# Mutating a nanobody against a ribonuclease P protein

The target, the ribonuclease P protein component from Cytophagales: MSAYRLPKSGRLRGQKKIQELFKRGSSFYLQPFRVVFLKTTGTEAGHQVLFSVSKRDFKKATSRNRIKRLMKEAYRLNQNHISSLPELQIAYIYTAKEWPDFSLIQEKLIESFGRLKQYVEKS

The starting nanobody: QVQLQESGGGLVQPGGSLRLSCAASGSSISNYVMGWYRQPPGKQREWVATITSRGTTLYADSVKGRFAISRDNAKNTVYLQMNDLKPEDTAVYYCNAAWYGTDSWGQGTQVTVSS

In silico complex, binder last:
């Protein structure tokens, strides 16, 4: 059994925080995701992350929850890659029509971390 | 279930180089995201480098430009080439394999950079 635990998973919650993220956040596309992010001044214990799946392409809640679980697991396994960045609020929105392959989700999530680093370092 | 064993650690002078290896057994690593972490004396384990199943690499800022992660799926092995080593790189280095629902860790290999 692995002794390693990631120090935090950080879920973005609260209607005001989510509204601020989408109102003020920057975004980019990296298929299969639209990524929205915002630097915060909060003192949370790390990044706050939201995972979403379009109802347009996946009408059943159970289908959307399965896709969210894949994204959450990919994030949990890799979140330390961005732990050195200033605190962010981040939304990952799954925008593809196809059922996701976990390998692709993990690959593209990690690629998105590289882009987040670039955006944060430019500002 | 994949089992990981690190090797290649040792004592090296500042400015020197080492190559760490991580041999995997029990399963092919070809679909896994592989990574290196390190635990400096008295500190928490910290991320160093990652290589995805498709070959994308990402590095912690502290090692970027000095360390290179690579994989050889035919040998079921991941490498960390460490160049221009500094006393701050002293740590136990751990290999990690990540896949849905599981993560595996090696036992670690000691790297000591001392003048």
């Amino acid at each position: 059994m692995s002794a390693y635990r990631l120090p935090k998973s950080g879920r973005l919650r609260g209607q005001k925080k989510i509204q601020e993220l989408f109102k003020r956040g920057s975004s980019f596309y990296l298929q299969p995701f639209r990524v929205v992010f915002l630097k915060t001044t909060g003192t949370e214990a790390g990044h706050q992350v939201l995972f979403s799946v379009s109802k347009r392409d996946f009408k059943k809640a159970t289908s959307r929850n399965r896709i969210k679980r894949l994204m959450k697991e990919a994030y949990r396994l890799n979140q330390n890659h961005i732990s050195s960045l200033p605190e962010l609020q981040i939304a990952y929105i799954y925008t593809a029509k196809e059922w996701p392959d976990f390998s692709l989700i993990q690959e593209k999530l990690i690629e998105s971390f590289g882009r987040l680093k670039q955006y944060v370092e430019k500002s | 279930q994949v089992q990981l064993q690190e090797s290649g650690g040792g004592l090296v002078q500042p400015g020197g180089s080492l190559r760490l290896s991580c041999a995997a057994s029990g399963s092919s690593i070809s679909n896994y995201v592989m990574g290196w972490y390190r635990q400096p004396p008295g500190k928490q384990r910290e991320w160093v480098a990652t290589i995805t199943s498709r070959g994308t690499t990402l590095y912690a800022d502290s090692v970027k430009g000095r360390f290179a992660i690579s994989r050889d799926n035919a040998k079921n092995t991941v490498y960390l080439q460490m160049n221009d080593l500094k006393p701050e790189d002293t740590a136990v280095y751990y290999c990690n394999a990540a896949w849905y629902g599981t993560d595996s860790w090696g036992q670690g290999t000691q790297v000591t950079v001392s003048s």

The site is a helical surface of the target that includes Leu70, Glu73, Leu77, His81, Phe102, Gln106, Glu107 and Ile110. Residues are numbered sequentially along each chain, not by an antibody scheme.

All structures and binding outcomes here are computed, not measured. Each design is compared with the parent sequence, meaning the best one so far.

## Val33Trp

How would Val33Trp, in CDR1, change the interaction with the target?

Result: It is predicted to weaken it greatly. The binder's Val33 rests against target Gln106 and Ile110, and with tryptophan no reliable complex emerges. The large indole ring probably cannot fit there.

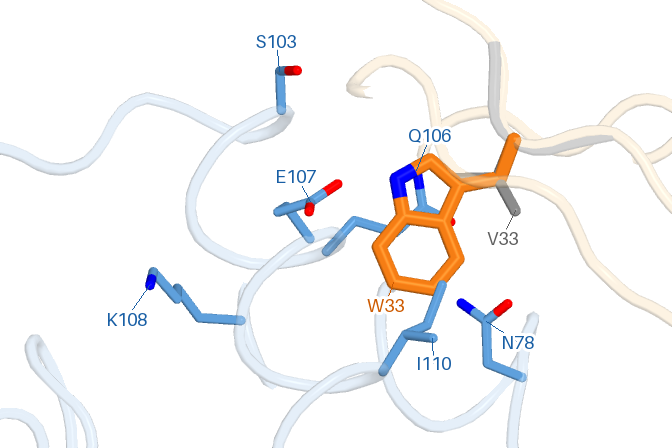
Val33Trp overlaid on the parent pose near target Gln106 and Ile110, with the old side chain gray, the new one orange and target residues blue. These views use one predicted model apiece and draw its polar contacts as dashes; the text counts only contacts that most of the models share.

## Tyr100Leu

Is the Tyr100Leu variant, altered in CDR3, a stronger binder than the parent sequence?

Result: No, it is predicted to be about equivalent. Leucine covers target Leu70, Glu73 and Phe102 as tyrosine does, although binder Asp103 loses touch with target Leu77. This patch seems to accept a nonpolar side chain without a ring. The parent stays.

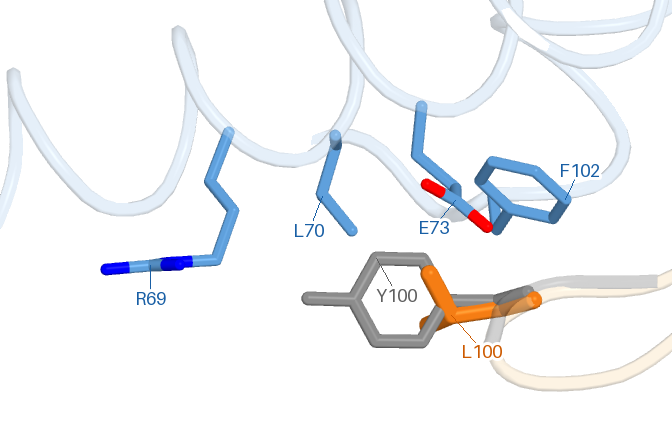
Tyr100Leu with target Arg69, Leu70, Glu73 and Phe102.

## Thr56Lys and Gly101Lys

Is a variant with Thr56Lys in CDR2 and Gly101Lys in CDR3 expected to keep, gain or lose binding?

Result: It is likely to lose binding. Lys56 gives up threonine's hydrogen bond to target Glu107 and lies against Glu111 instead. Lys101 keeps the backbone hydrogen bond to target Glu73, and binder Asp61 gains a salt bridge to target Lys117. The lost bond may matter, but either mutation could be responsible.

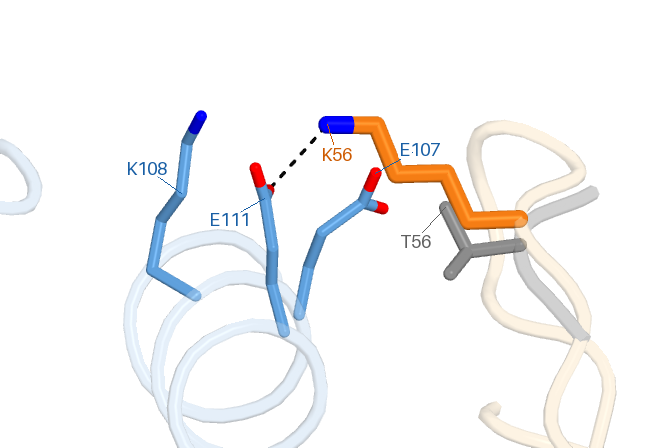
Thr56Lys with target Glu107, Lys108 and Glu111.

## Val33Pro and Thr52Ser

How would Val33Pro together with Thr52Ser, in CDR2, change the interaction?

Result: They are predicted to weaken it severely, leaving no dependable binding pose. In the parent, both residues touch target Ile110, and Thr52 also hydrogen-bonds to target Glu107. Proline may distort the backbone, while serine lacks threonine's methyl group for packing. The two effects cannot be separated.

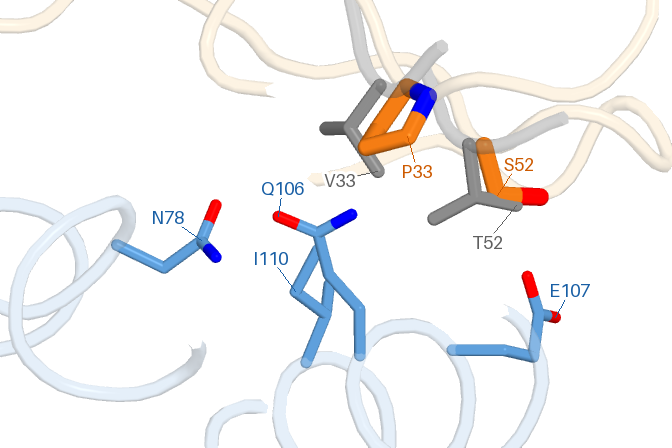
Val33Pro and Thr52Ser overlaid on the parent pose near target Gln106, Glu107 and Ile110.

## Tyr100Phe and Asp103Asn

Does the variant with Tyr100Phe and Asp103Asn, both in CDR3, bind more strongly than the parent?

Result: Yes, it is predicted to be stronger. Phe100 keeps tyrosine's contacts and adds target Arg69, while Asn103 sits on target Leu77 as aspartate did. Removing a charge beside a leucine could help, as could the wider packing, but neither is tested alone. Both mutations enter the parent sequence.

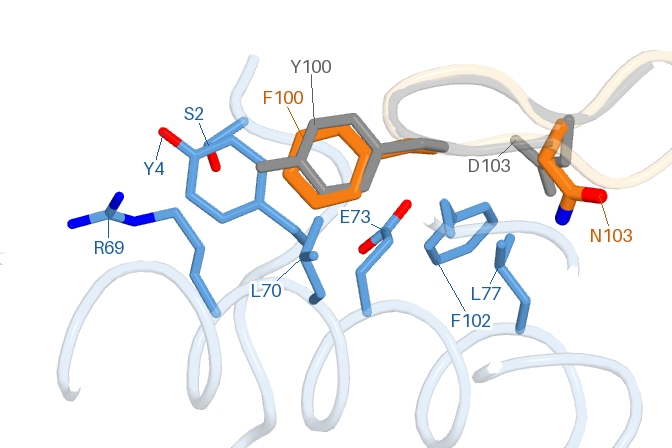
Tyr100Phe and Asp103Asn with target Arg69, Leu70, Glu73, Leu77 and Phe102.

## Val33Arg and Thr56Lys

Should Val33Arg with Thr56Lys keep, gain or lose binding?

Result: A large loss is expected. No trustworthy pose is found to replace the one in which Val33 meets target Gln106 and Ile110 and Thr56 bonds to target Glu107. An earlier design with Lys56 still docked, which casts suspicion on the long, charged arginine.

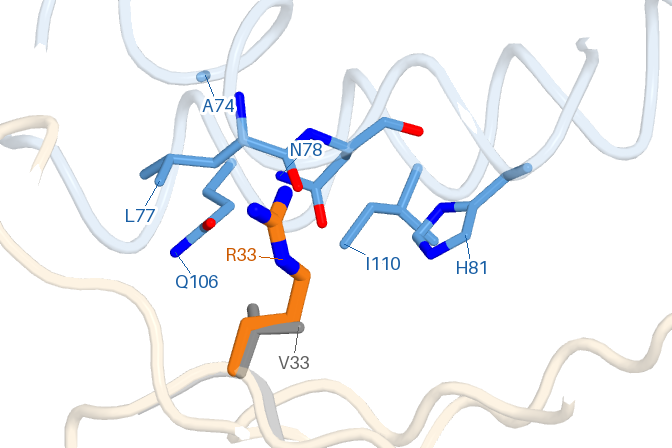
Val33Arg overlaid on the parent pose near target Leu77, Gln106 and Ile110.

## Arg54Pro

What would Arg54Pro, in CDR2, do to the interaction?

Result: It is predicted to weaken it. Proline still touches target Glu107, as arginine does, but neighboring binder Ser53 loses its hydrogen bond to target Ser103. Proline's rigid ring may bend the loop out of its preferred shape.

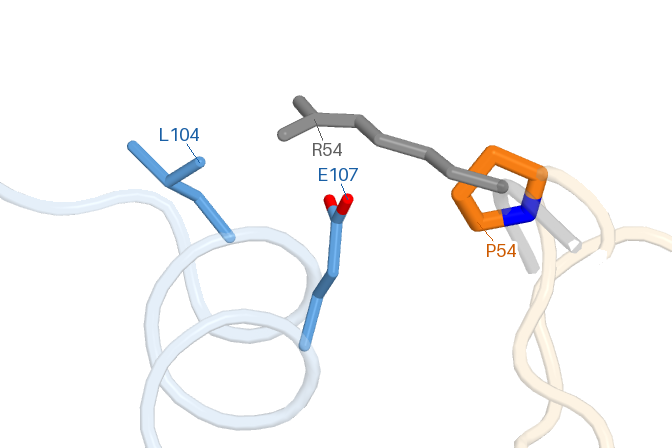
Arg54Pro with target Leu104 and Glu107.

## Asn103Tyr

Is the Asn103Tyr variant a stronger binder than the parent?

Result: No, the two are computed to be roughly equal. Tyrosine keeps asparagine's contact with target Leu77 and also reaches target Tyr4. There is evidently room for a ring, but the added contact brings no clear benefit, so Asn103 stays.

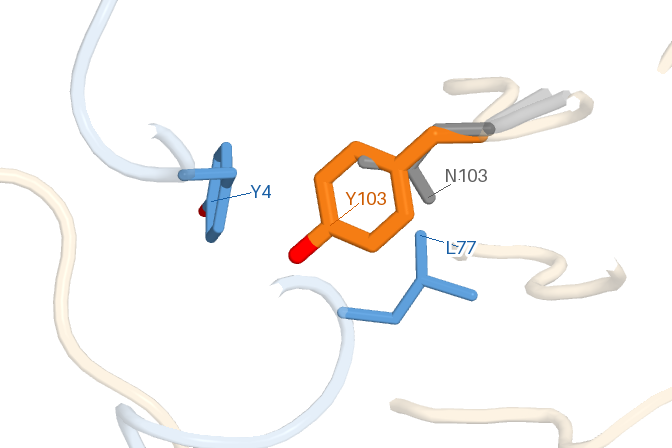
Asn103Tyr with target Tyr4 and Leu77.

## Ser53Arg and Arg54Glu

With Ser53Arg and Arg54Glu in CDR2, is binding expected to hold, rise or fall?

Result: It is likely to hold. Arg53 lies against target Ser103 instead of hydrogen-bonding to it, Glu54 still touches target Glu107, and both form backbone hydrogen bonds with that glutamate. Binder Thr50 and Leu58 gain contact with target Ile110, while the Thr56 bond to target Glu107 and the Ala98 contact with target Leu77 disappear. Gains and losses appear to cancel, and the parent is unchanged.

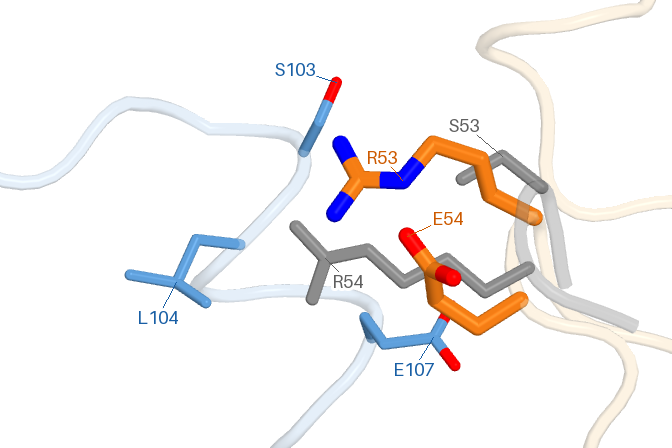
Ser53Arg and Arg54Glu with target Ser103, Leu104 and Glu107.

## Asn103Gly

How would Asn103Gly affect the interaction?

Result: It is predicted to weaken it. Glycine leaves target Leu77 and only grazes Tyr4. New contacts from binder Leu58 to target Ile110 and binder Asn96 to target Tyr4 do not compensate. Aspartate, asparagine and tyrosine can all reach Leu77, so having a side chain here may help packing or steady the loop.

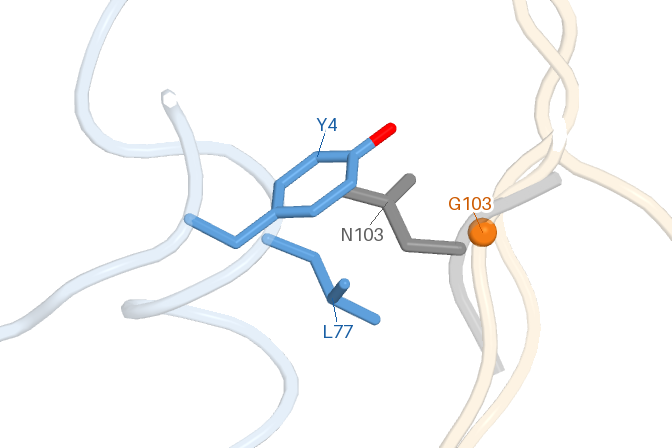
Asn103Gly with target Tyr4 and Leu77.

## Tyr32Met and Phe100Tyr

Does combining Tyr32Met in CDR1 with Phe100Tyr give a stronger binder?

Result: Yes, the prediction is for stronger binding. Neither residue at binder position 32 makes lasting contact with the target. The restored Tyr100 keeps target Leu70, Glu73 and Phe102 but drops Arg69, and framework Tyr37 now meets target Tyr4. These contacts do not clearly explain the gain. The parent now differs from the start by Tyr32Met and Asp103Asn.

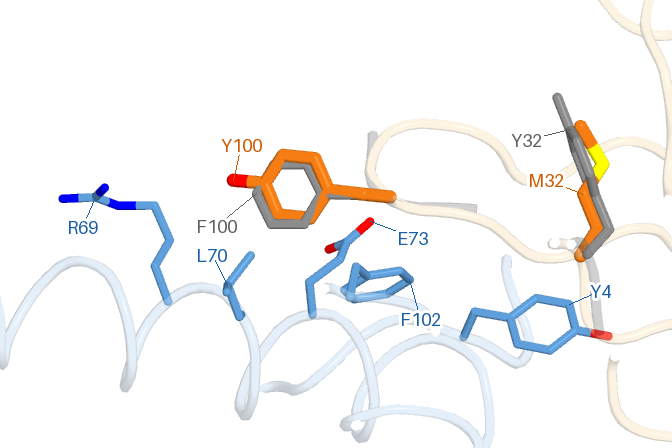
Phe100Tyr and Tyr32Met with target Tyr4, Leu70, Glu73 and Phe102.

## Val33Ile and Ala98Val

Is Val33Ile with Ala98Val, in CDR3, expected to keep, gain or lose binding?

Result: It is likely to lose a great deal. Ile33 retains valine's contacts. Ala98, however, packs against target Leu77 and forms a backbone hydrogen bond to target Gln106, whereas Val98 scarcely reaches either. Binder Trp99 also leaves target Phe102, and Ser53 replaces Thr56 in bonding to target Glu107. Added bulk at either position may push the loops out of place.

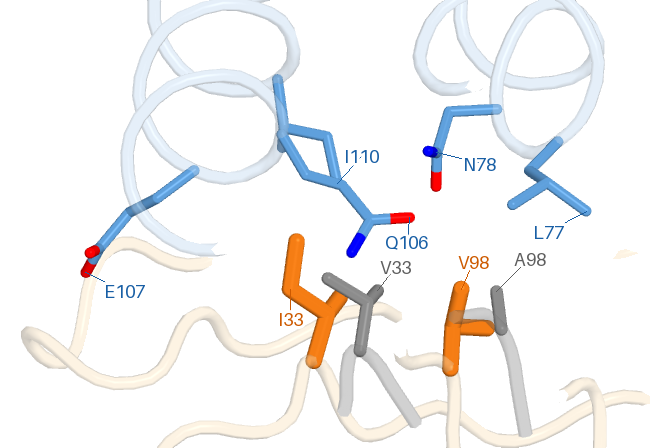
Val33Ile and Ala98Val with target Leu77, Gln106 and Ile110.

## Ala98Asp and Thr102Ile

How would Ala98Asp and Thr102Ile, both in CDR3, change the interaction?

Result: They are predicted to weaken it sharply. Asp98 loses alanine's hold on target Leu77 and only brushes Gln106, while Ile102 loses threonine's faint contacts with target Glu73 and Leu77. Binder Trp99 comes off target Phe102 and Ser103, and Tyr100 off Leu70. A short acidic side chain beside Leu77 may unseat the loop, though Ile102 could contribute.

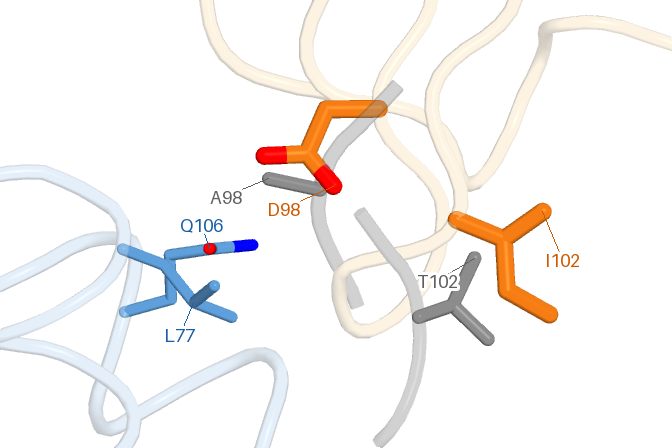
Ala98Asp and Thr102Ile with target Leu77 and Gln106.

## Ala98Lys

Is the Ala98Lys variant a stronger binder than the parent?

Result: Yes, it is modelled as stronger. Lysine preserves alanine's packing on target Leu77 and its backbone bond to Gln106, and adds a hydrogen bond to the Leu77 backbone. Framework Tyr37 and Trp105 let go of target Tyr4. Unlike valine or aspartate, lysine is slender near the backbone and ends in a hydrogen-bond donor, which probably lets it reach a carbonyl without crowding. Ala98Lys joins the parent sequence.

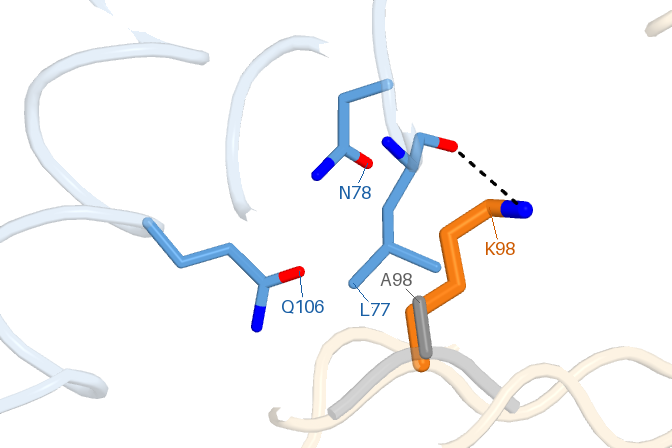
Ala98Lys with target Leu77, Asn78 and Gln106.

## Thr52Asn and Tyr100Asp

Should the variant with Thr52Asn and Tyr100Asp keep, gain or lose binding?

Result: A heavy loss is predicted, with no credible pose. Asparagine may not reproduce Thr52's fit against target Glu107 and Ile110. Aspartate replaces the ring covering target Leu70 and Phe102 with a negative charge that would lie near Glu73. Either change could disrupt docking.

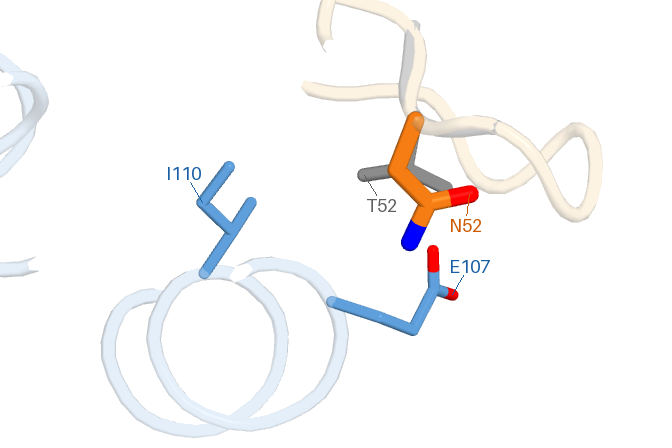
Thr52Asn overlaid on the parent pose near target Glu107 and Ile110.

## Tyr100Lys

How would Tyr100Lys alter the interaction?

Result: It is predicted to weaken it. Lysine abandons target Leu70 and Glu73 and only skims Phe102 and Ser103. Elsewhere, binder Val33 loses target Gln106, the Asp61 salt bridge to target Lys117 breaks, and Ser53 takes over from Thr56 at target Glu107. Despite the nearby glutamate, this patch seems to prefer the nonpolar bulk of tyrosine, phenylalanine or leucine.

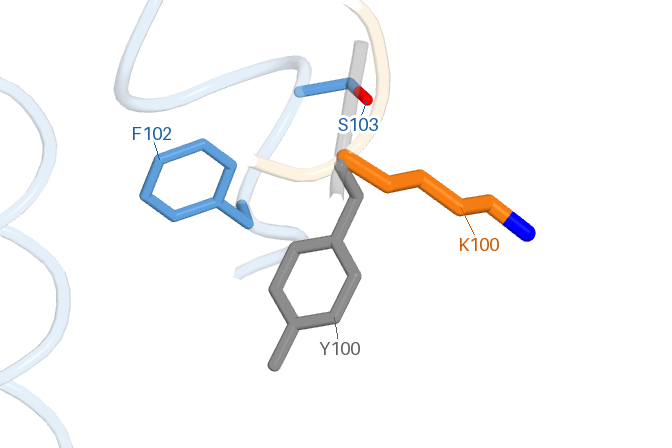
Tyr100Lys, with the parent binder overlaid on the new pose, near target Phe102 and Ser103.

## Tyr100Phe and Gly101Asp

Does Tyr100Phe with Gly101Asp bind more strongly than the parent?

Result: No, it is predicted to be weaker. Phe100 keeps tyrosine's contacts. Asp101 keeps glycine's backbone bond to target Glu73 but places a negative charge beside that glutamate. Repulsion is a plausible cause, although the phenylalanine may share responsibility.

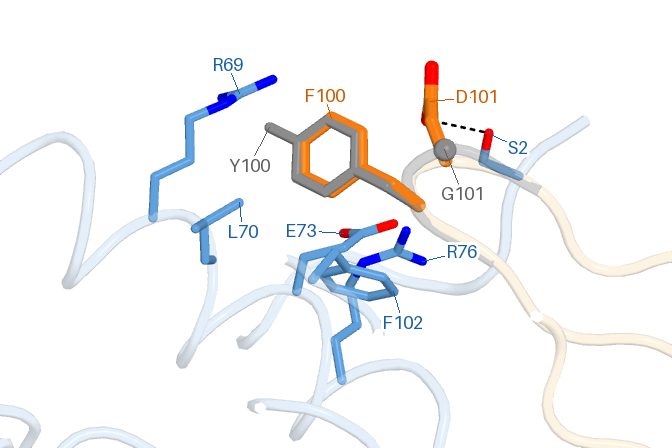
Tyr100Phe and Gly101Asp with target Leu70, Glu73 and Phe102.

## The final design

The best design overall carries Tyr32Met, Ala98Lys and Asp103Asn. It is predicted to bind far better than the starting nanobody, and its interface is modelled with confidence.

Its sequence: QVQLQESGGGLVQPGGSLRLSCAASGSSISNMVMGWYRQPPGKQREWVATITSRGTTLYADSVKGRFAISRDNAKNTVYLQMNDLKPEDTAVYYCNAKWYGTNSWGQGTQVTVSS

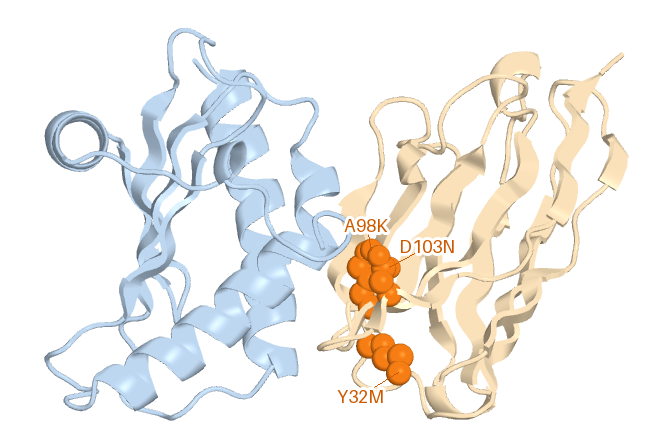
The final complex, with the target pale blue, the binder pale orange and the side chains that differ from the start as orange spheres.

## What does this target want from a binder?

In CDR3, the predictions favor lysine at position 98, packing on target Leu77 and bonding to its backbone. Designs with valine or aspartate there fare much worse, though each has a second mutation. Trp99, never varied, lies on target Phe102 and Ser103. Position 100 suits tyrosine, phenylalanine or leucine over target Leu70 and Phe102, and charged residues are best avoided there. Glycine is the safest choice at 101, with acid beside target Glu73 a particular risk. At binder position 103, asparagine or tyrosine against target Leu77 is preferred to glycine.

Around target Gln106, Glu107 and Ile110, the predictions favor keeping the small, branched Val33 and Thr52. Every design that changes either is much worse, although only Val33Trp is tested alone. Thr56 is a safer choice than lysine for bonding to target Glu107. Positions 53 and 54 tolerate the Arg53 and Glu54 pair, but proline at 54 is disfavored. Met32 is retained without an evident contact role.

The rest of the modelled interface comes from positions that are never mutated: binder Trp47 and Thr50 on target His81, Tyr37 on target Asn80, Leu58 on target Ile110, and Asp61 paired with target Lys117, though also close to the like-charged Glu121.